# An antibody Fv against a MarR-type helix-turn-helix protein

The starting design was an antibody Fv directed at an HTH MarR-type domain-containing protein from Actinomycetes. All structures and binding outcomes described here were computed, and none was measured.

Target sequence: MVQAEDAPLGYLLYRVGAALRPEVAAMLRPLGLTLPEFVCLRMLSMSPGLSSAELSRNAGVTPQAMNAVLRKLEDTGAVARPASASSGRALPATLTGPGRALLKRAEGAVRIADGRILAKLSAPQQREFKRMLDKLGSD

Starting design: VH: EVQLQESGPGLVKPSETLSLTCTVSGFSISSYAISWVRQPPGKGLEWLGVMLGSGYTFYNSVFKSRLTISKDNSKNQVSLKLSSVTAADTAVYYCARNDSTHDAFAYWGQGTLVTVSS VL: DIVLTQSPDSLAVSLGERATINCRASESLYVNGLEQLHWFQQKPGQPPKLLIYRASNRASGIPDRFSGSGSRTDFTLTISSLQAEDVAVYYCHQWKSESSTFGGGTKVEIK

The predicted pose of the binder on its target:
Amino acid sequence: MVQAEDAPLGYLLYRVGAALRPEVAAMLRPLGLTLPEFVCLRMLSMSPGLSSAELSRNAGVTPQAMNAVLRKLEDTGAVARPASASSGRALPATLTGPGRALLKRAEGAVRIADGRILAKLSAPQQREFKRMLDKLGSD
Amino acid sequence: EVQLQESGPGLVKPSETLSLTCTVSGFSISSYAISWVRQPPGKGLEWLGVMLGSGYTFYNSVFKSRLTISKDNSKNQVSLKLSSVTAADTAVYYCARNDSTHDAFAYWGQGTLVTVSS
Amino acid sequence: DIVLTQSPDSLAVSLGERATINCRASESLYVNGLEQLHWFQQKPGQPPKLLIYRASNRASGIPDRFSGSGSRTDFTLTISSLQAEDVAVYYCHQWKSESSTFGGGTKVEIK
Repeated sequence: MVQAEDAPLGYLLYRVGAALRPEVAAMLRPLGLTLPEFVCLRMLSMSPGLSSAELSRNAGVTPQAMNAVLRKLEDTGAVARPASASSGRALPATLTGPGRALLKRAEGAVRIADGRILAKLSAPQQREFKRMLDKLGSD
Repeated sequence: EVQLQESGPGLVKPSETLSLTCTVSGFSISSYAISWVRQPPGKGLEWLGVMLGSGYTFYNSVFKSRLTISKDNSKNQVSLKLSSVTAADTAVYYCARNDSTHDAFAYWGQGTLVTVSS
Repeated sequence: DIVLTQSPDSLAVSLGERATINCRASESLYVNGLEQLHWFQQKPGQPPKLLIYRASNRASGIPDRFSGSGSRTDFTLTISSLQAEDVAVYYCHQWKSESSTFGGGTKVEIK
């Protein structure tokens, strides 16, 4: 067996991600959401008005894939792009009332999936682990 | 043009199930959230629940145990079922569309009165 | 569930005078930079009609005499010069999270 301290960081993160993604996908399926769609809703909640280019970079997908995500969410009523009356141009994407409701439910489902992966760690270890991941991922 | 039309029996007996259908035209129910809202005679508006274009539903917690909202995409219809009705469920029932531009109920059906009486 | 409390329950105003309707929310309606509070007008035998969305924006076709203001928990609908056709019941409405709710309504009449 390869010891954790000898394994490349990318391999360790890949293994955790490979375990986590199916759990998240399974918990999101009853809500009619994919993982990229959930990420999009969450990012719009935290930073309203992000462009499709900004969203795609943060979600790790192509701009074309993110445009499809936004169209799907818009078509289901979860996301809106209000028009500016003065210019006729669409304003940046925002969550609708239904979209905010869906996101809240999805966040609860994702917490359950996260909990399944994190169950091997104590509560203090889980908090520290998330803090370290956030620090490493920050610009 | 966007239109919503409620239909169903105007009279329902106590303890039975109230069933209504919202038929829409000018848009697809797969692309918009549709809510049911009711108004008892002489009283205020009460939101019952919503069907998202994806098919996912949210219900008012007061009615959740008795309420089912469903859809038929091929008929462009959203349906409401409220079980175990009493006289308190007598109301005008509306379907309404959340408008992505306004993020508000911009479009309403004309409403249908349902009376619960023996 | 978020409770919306409207005041007054009814209001009689002379033609051409100002009518003011208040809506208080049990928690802040400020979400993602926007106030998630809307106003509706309902005349007898008709469905509600959207007047004001996101606290202060007039819906299409709504006369300038209707305006909305306020933020967080305290909101106001103002009719600057009441007309005969403005006799109706007015409702505030919110959809911040999972549940949507309406205020109890304010009946506006000509004095």

Heavy- and light-chain residues carry the prefixes H: and L:, and target residues have none. Numbering is sequential along each chain and follows no antibody scheme.

The Fv sat across two helical stretches of the target. CDR-H1 and CDR-H2 made backbone hydrogen bonds to D75 and T76 in the first. In the second, G97 to R105, P98 was surrounded by H:A33, H:L52, H:N98 and L:W95, while H:F58 covered A101, L102 and R105. H:D103 formed a salt bridge with R100, L:E98 formed one with R105, and CDR-L1 reached S45 and P48. Each variant was built on, and compared with, the template, meaning the best design up to that point.

1. This variant combined H:G53P and H:N98S. The glycine in CDR-H2 had made a backbone hydrogen bond with T76, and the asparagine in CDR-H3 had rested against P98. Predicted binding was much weaker, and the complex could not be modelled reliably. Proline has no amide hydrogen and restricts the backbone, so it may have disrupted the fit against T76. Serine could also have left a gap beside P98, and the two effects were not separated.

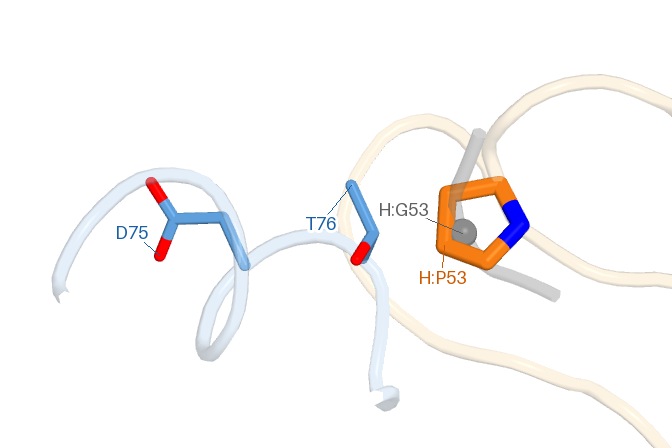
H:G53P near D75 and T76, with the old side chain in gray, the new one in orange and target residues in blue. Throughout, dashed lines are the polar contacts of just the one model drawn; a bond that most other predictions lack is treated as absent in the text.

2. L:W95N and L:S97W were made together in CDR-L3. The tryptophan had lain against G97 and P98, with a backbone hydrogen bond to R100, while the serine had only grazed G97, A101 and K104. The pair was predicted to stabilize the complex and became part of the template. L:N95 kept just a marginal contact with G97 and R100, but L:W97 settled against R100 and A101. Elsewhere, H:F58 reached P98, and H:S100 traded its contact with A80 for a hydrogen bond to E74. H:D103 lost its hydrogen bond to G97 and its salt bridge with R100. An indole ring suits alanine and the aliphatic stem of arginine, so moving it may have improved the fit, although neither substitution can be credited alone.

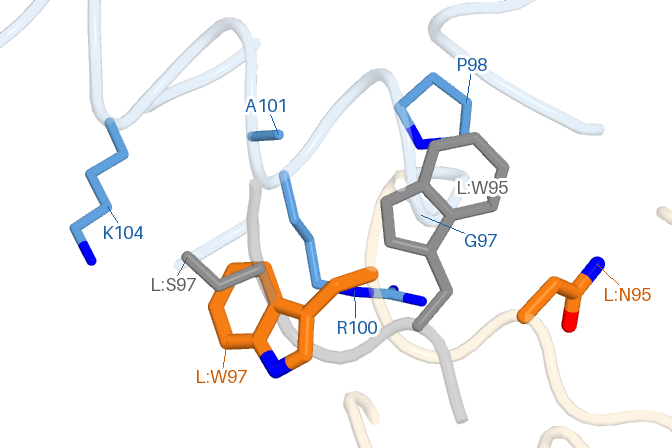
L:W95N and L:S97W with G97, P98, R100, A101 and K104.

3. L:N32D and L:Q36E placed two acids in CDR-L1. In the template, the asparagine had touched P48 and the glutamine had brushed R100. Predicted affinity fell, and the pair was not kept. Both acids formed salt bridges with R100, and H:D103 regained its hydrogen bond to G97. However, H:S100 lost hydrogen bonds to E74 and the R81 backbone, and H:D103 left A80. Crowding acids around one arginine may have shifted the Fv at the expense of these CDR-H3 contacts.

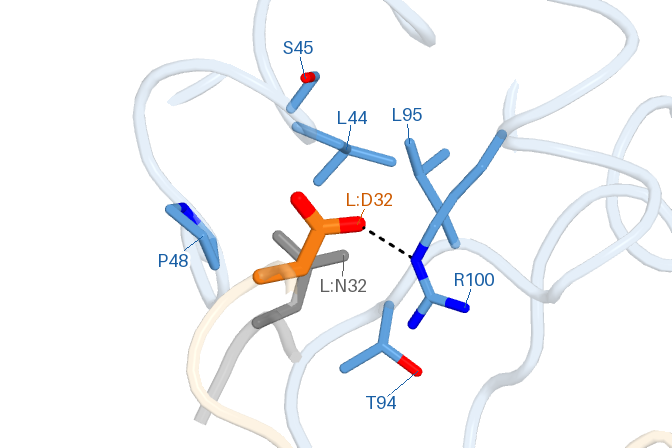
L:N32D with P48, R100 and neighboring target residues.

4. The substitutions here were H:S30E, at a serine that had only just reached D75, and H:L52F, at a leucine that had lain against P98. Together they were expected to reduce affinity sharply, and no dependable binding mode emerged. Glutamate might have been repelled by D75, or phenylalanine might have been too large for the space beside P98. This variant could not distinguish the two.

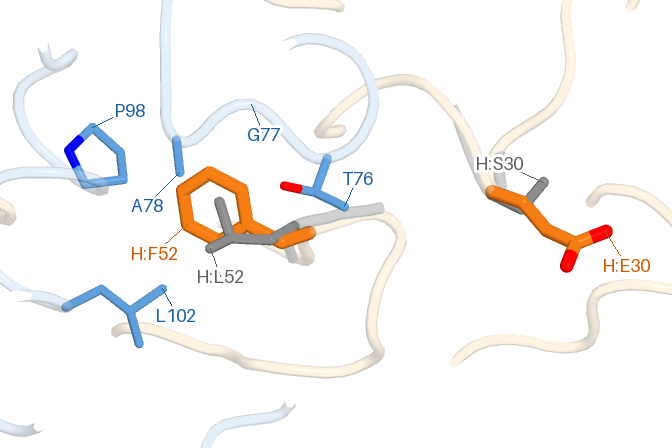
H:S30E and H:L52F laid onto the template's pose, near T76, G77, P98 and L102.

5. L:R54I replaced a CDR-L2 arginine that had leaned on P82, in the target loop following the E74–T76 helix. The substitution was predicted to destabilize the complex severely, leaving the position of the Fv uncertain. A long, flexible arginine can lie along a proline and still offer its polar tip to nearby backbone. The shorter, branched isoleucine probably could not do both.

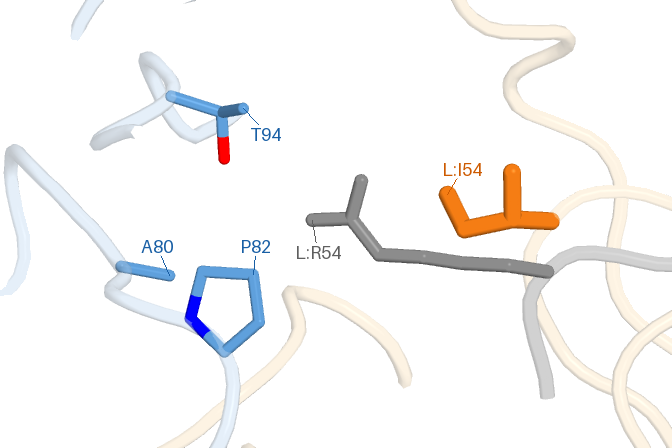
L:R54I beside A80, P82 and T94.

6. H:S31I changed a CDR-H1 serine that had sat against D75. Predicted affinity dropped steeply, and there was no trustworthy model from which to read new contacts. A bulky hydrocarbon beside a carboxylate may crowd it and displace its water while offering no polar partner in return.

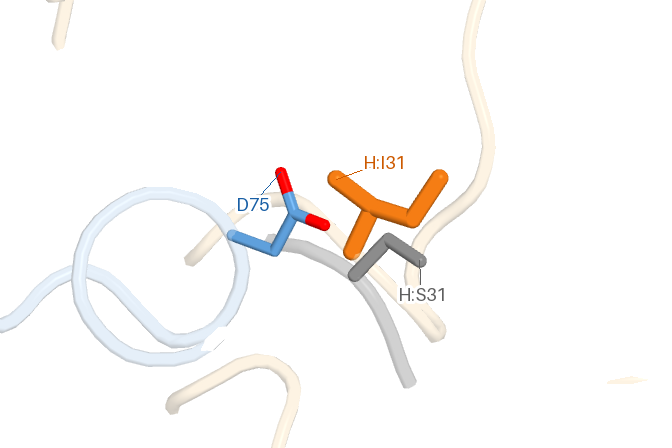
H:S31I next to D75.

7. H:S100Y was paired with L:N95H. The serine had hydrogen-bonded to E74 and the R81 backbone, whereas the asparagine had only skimmed G97 and R100. The combination was expected to hurt badly, and the Fv could not be placed with confidence. Tyrosine retains a hydroxyl but holds it much farther from the backbone, so it probably could not reproduce the serine's bonds. The histidine may also have contributed.

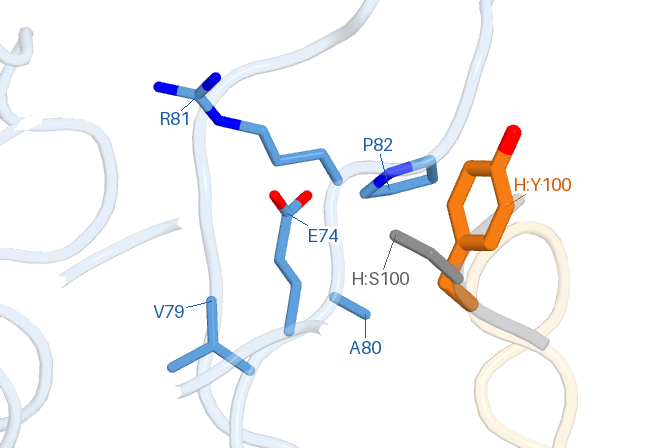
H:S100Y among E74, V79, A80, R81 and P82.

8. H:S31I appeared again, now with L:N57R. The serine had contacted D75, and the CDR-L2 asparagine had contacted A85. Predicted binding was far weaker, with no well-defined complex. Since H:S31I alone had caused a large loss in variant 6, the result said little about arginine at L:57.

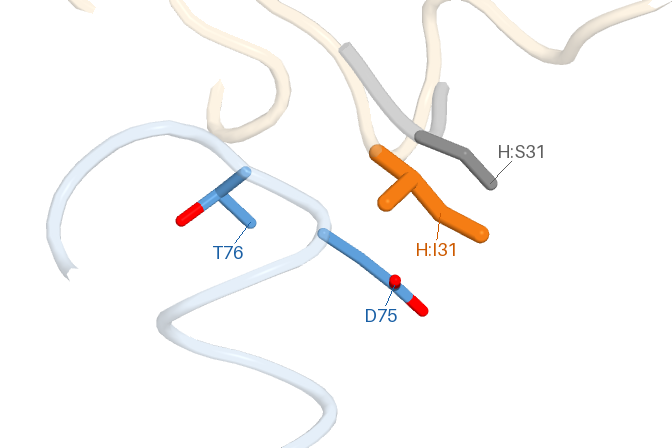
H:S31I laid onto the template's pose, beside D75 and T76.

9. H:T101S removed a methyl group from a CDR-H3 residue whose backbone had hydrogen-bonded to that of A83. Predicted affinity was essentially unchanged, and the template kept its threonine. The serine made only glancing contact with R81, P82 and A83, without the hydrogen bond. Neither that bond nor the methyl group therefore seemed essential.

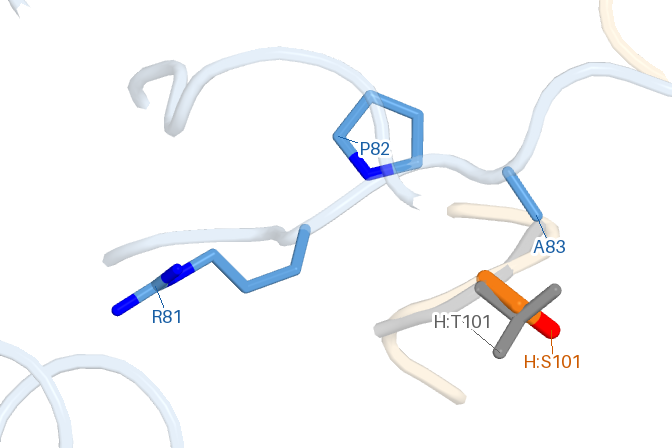
H:T101S alongside R81, P82 and A83.

10. H:L52F was made by itself, replacing the leucine that had rested against P98. It was predicted to destabilize the complex greatly, and no credible arrangement was found. This substitution was thus sufficient to account for variant 4, leaving the effect of H:S30E unknown. Aromatic rings often stack well on proline, but the space here was probably too tight or wrongly shaped for one.

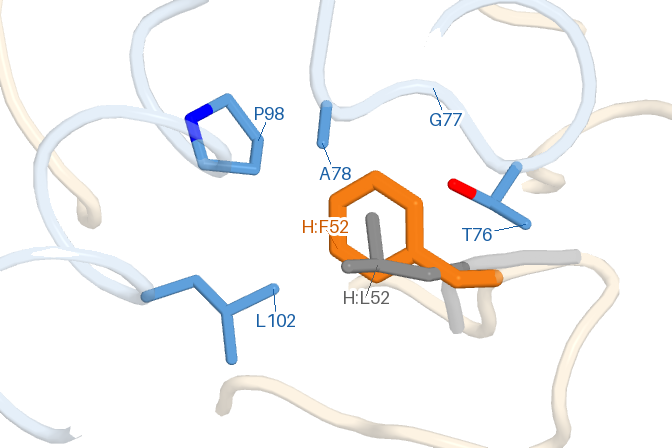
H:L52F laid onto the template's pose, near T76, G77, P98 and L102.

11. H:F105I altered a CDR-H3 residue that had made no persistent contact with the target. It was expected neither to help nor to hurt, and it was not carried forward. The isoleucine also stayed clear of the target, although H:L52 picked up a contact with G77. Away from the interface, one hydrophobic side chain could apparently stand in for another.

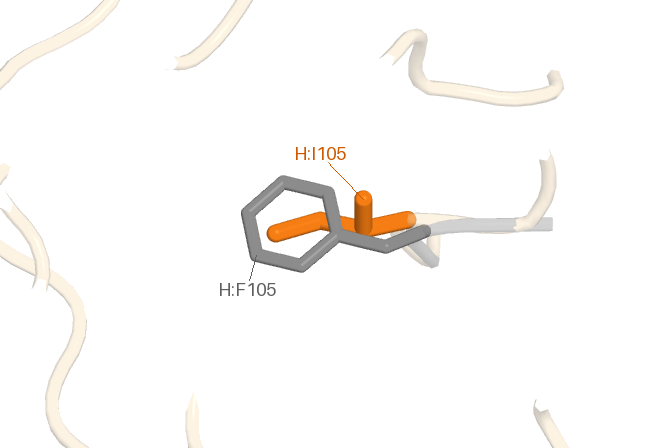
H:F105I, with no target residue close enough to be drawn.

12. L:N32D was made alone, at the asparagine that had touched P48. Predicted affinity rose, and the aspartate joined the template. It kept the P48 contact and added a salt bridge with R100. Aspartate is nearly the same shape as asparagine, so it probably supplied a complementary charge without disturbing the fit. Variant 3 had differed from this one only by L:Q36E, which identified that second acid as the liability in the pair.

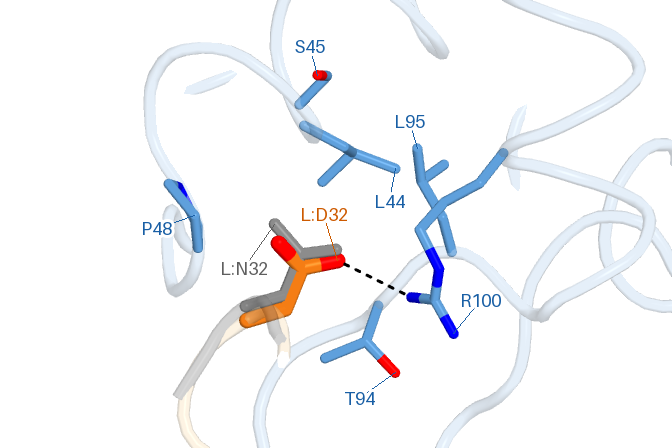
L:N32D with P48, R100 and neighboring target residues.

13. L:D32L was combined with L:N95M. The aspartate had touched P48 and paired with R100, and the asparagine had lain at the fringe of G97 and R100. The two were expected to reduce affinity drastically, and the binding mode became uncertain. Leucine cannot form the salt bridge, and both replacements put nonpolar groups near a charged arginine. That was a plausible cause, but their separate shares remained unknown.

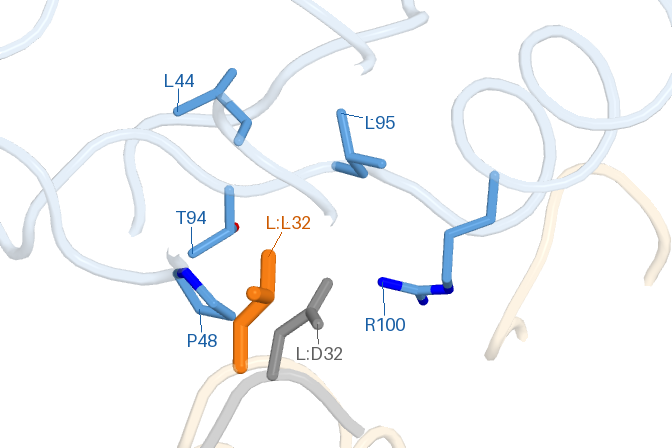
L:D32L laid onto the template's pose, near P48, T94 and R100.

14. H:S31A removed the hydroxyl from the serine beside D75. Predicted binding was weaker, so the serine stayed. Alanine still touched D75, and the contacts alone did not explain the loss. Both alanine and isoleucine lack the hydroxyl, suggesting that polarity mattered next to this acid, while isoleucine's bulk may have caused its larger penalty.

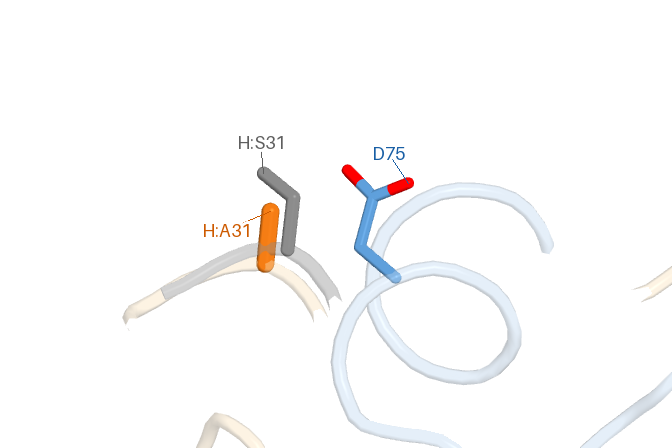
H:S31A next to D75.

15. H:Y32S shortened a CDR-H1 residue whose backbone had hydrogen-bonded to that of D75. The substitution was expected to enhance affinity and was adopted. Serine kept the same backbone bond and added no new contact, so the interface offered no direct explanation. Removing the ring may have let the loop settle more comfortably.

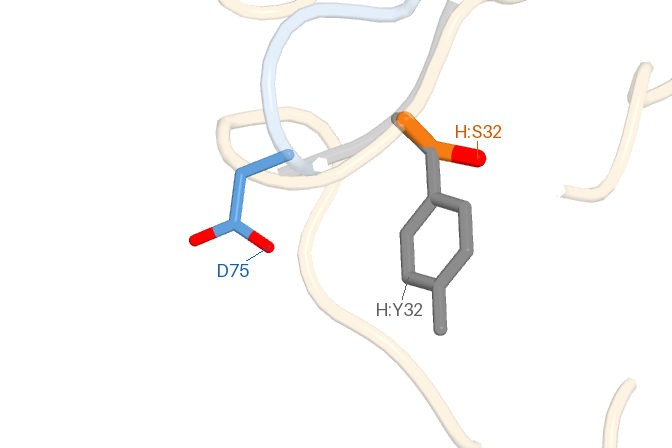
H:Y32S next to D75.

The best design overall was variant 15, which carried H:Y32S, L:N32D, L:W95N and L:S97W. Its predicted binding was far stronger than that of the starting design, and its interface was modelled with confidence.

Final design: VH: EVQLQESGPGLVKPSETLSLTCTVSGFSISSSAISWVRQPPGKGLEWLGVMLGSGYTFYNSVFKSRLTISKDNSKNQVSLKLSSVTAADTAVYYCARNDSTHDAFAYWGQGTLVTVSS VL: DIVLTQSPDSLAVSLGERATINCRASESLYVDGLEQLHWFQQKPGQPPKLLIYRASNRASGIPDRFSGSGSRTDFTLTISSLQAEDVAVYYCHQNKWESSTFGGGTKVEIK

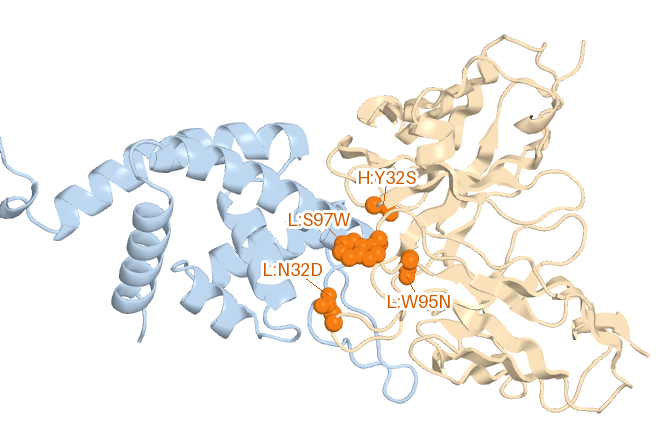
The whole final complex, with the target in pale blue, the Fv in pale orange and side chains that differ from the start as orange spheres.

Against the G97–R105 helix, the predictions favored a close nonpolar fit and a well-placed charge. That meant leucine at H:52 against P98, tryptophan at L:97 over R100 and A101 (tested only together with L:N95), and aspartate at L:32 to pair with R100. H:Y56 and H:F58, never varied, covered L102 and R105.

At E74–T76, the predictions favored small residues that allowed close hydrogen bonding. Serine was preferred at H:31 and H:32, while H:G53 and H:S100 were retained, though each was challenged only in a double substitution. Along the R81–A85 loop, arginine at L:54 was favored beside P82 and the A83 backbone. H:101 and H:105 tolerated conservative changes.

The changes to avoid, by these predictions, were nonpolar residues at H:31, phenylalanine at H:52, isoleucine at L:54 and a second acid at L:36 alongside L:D32.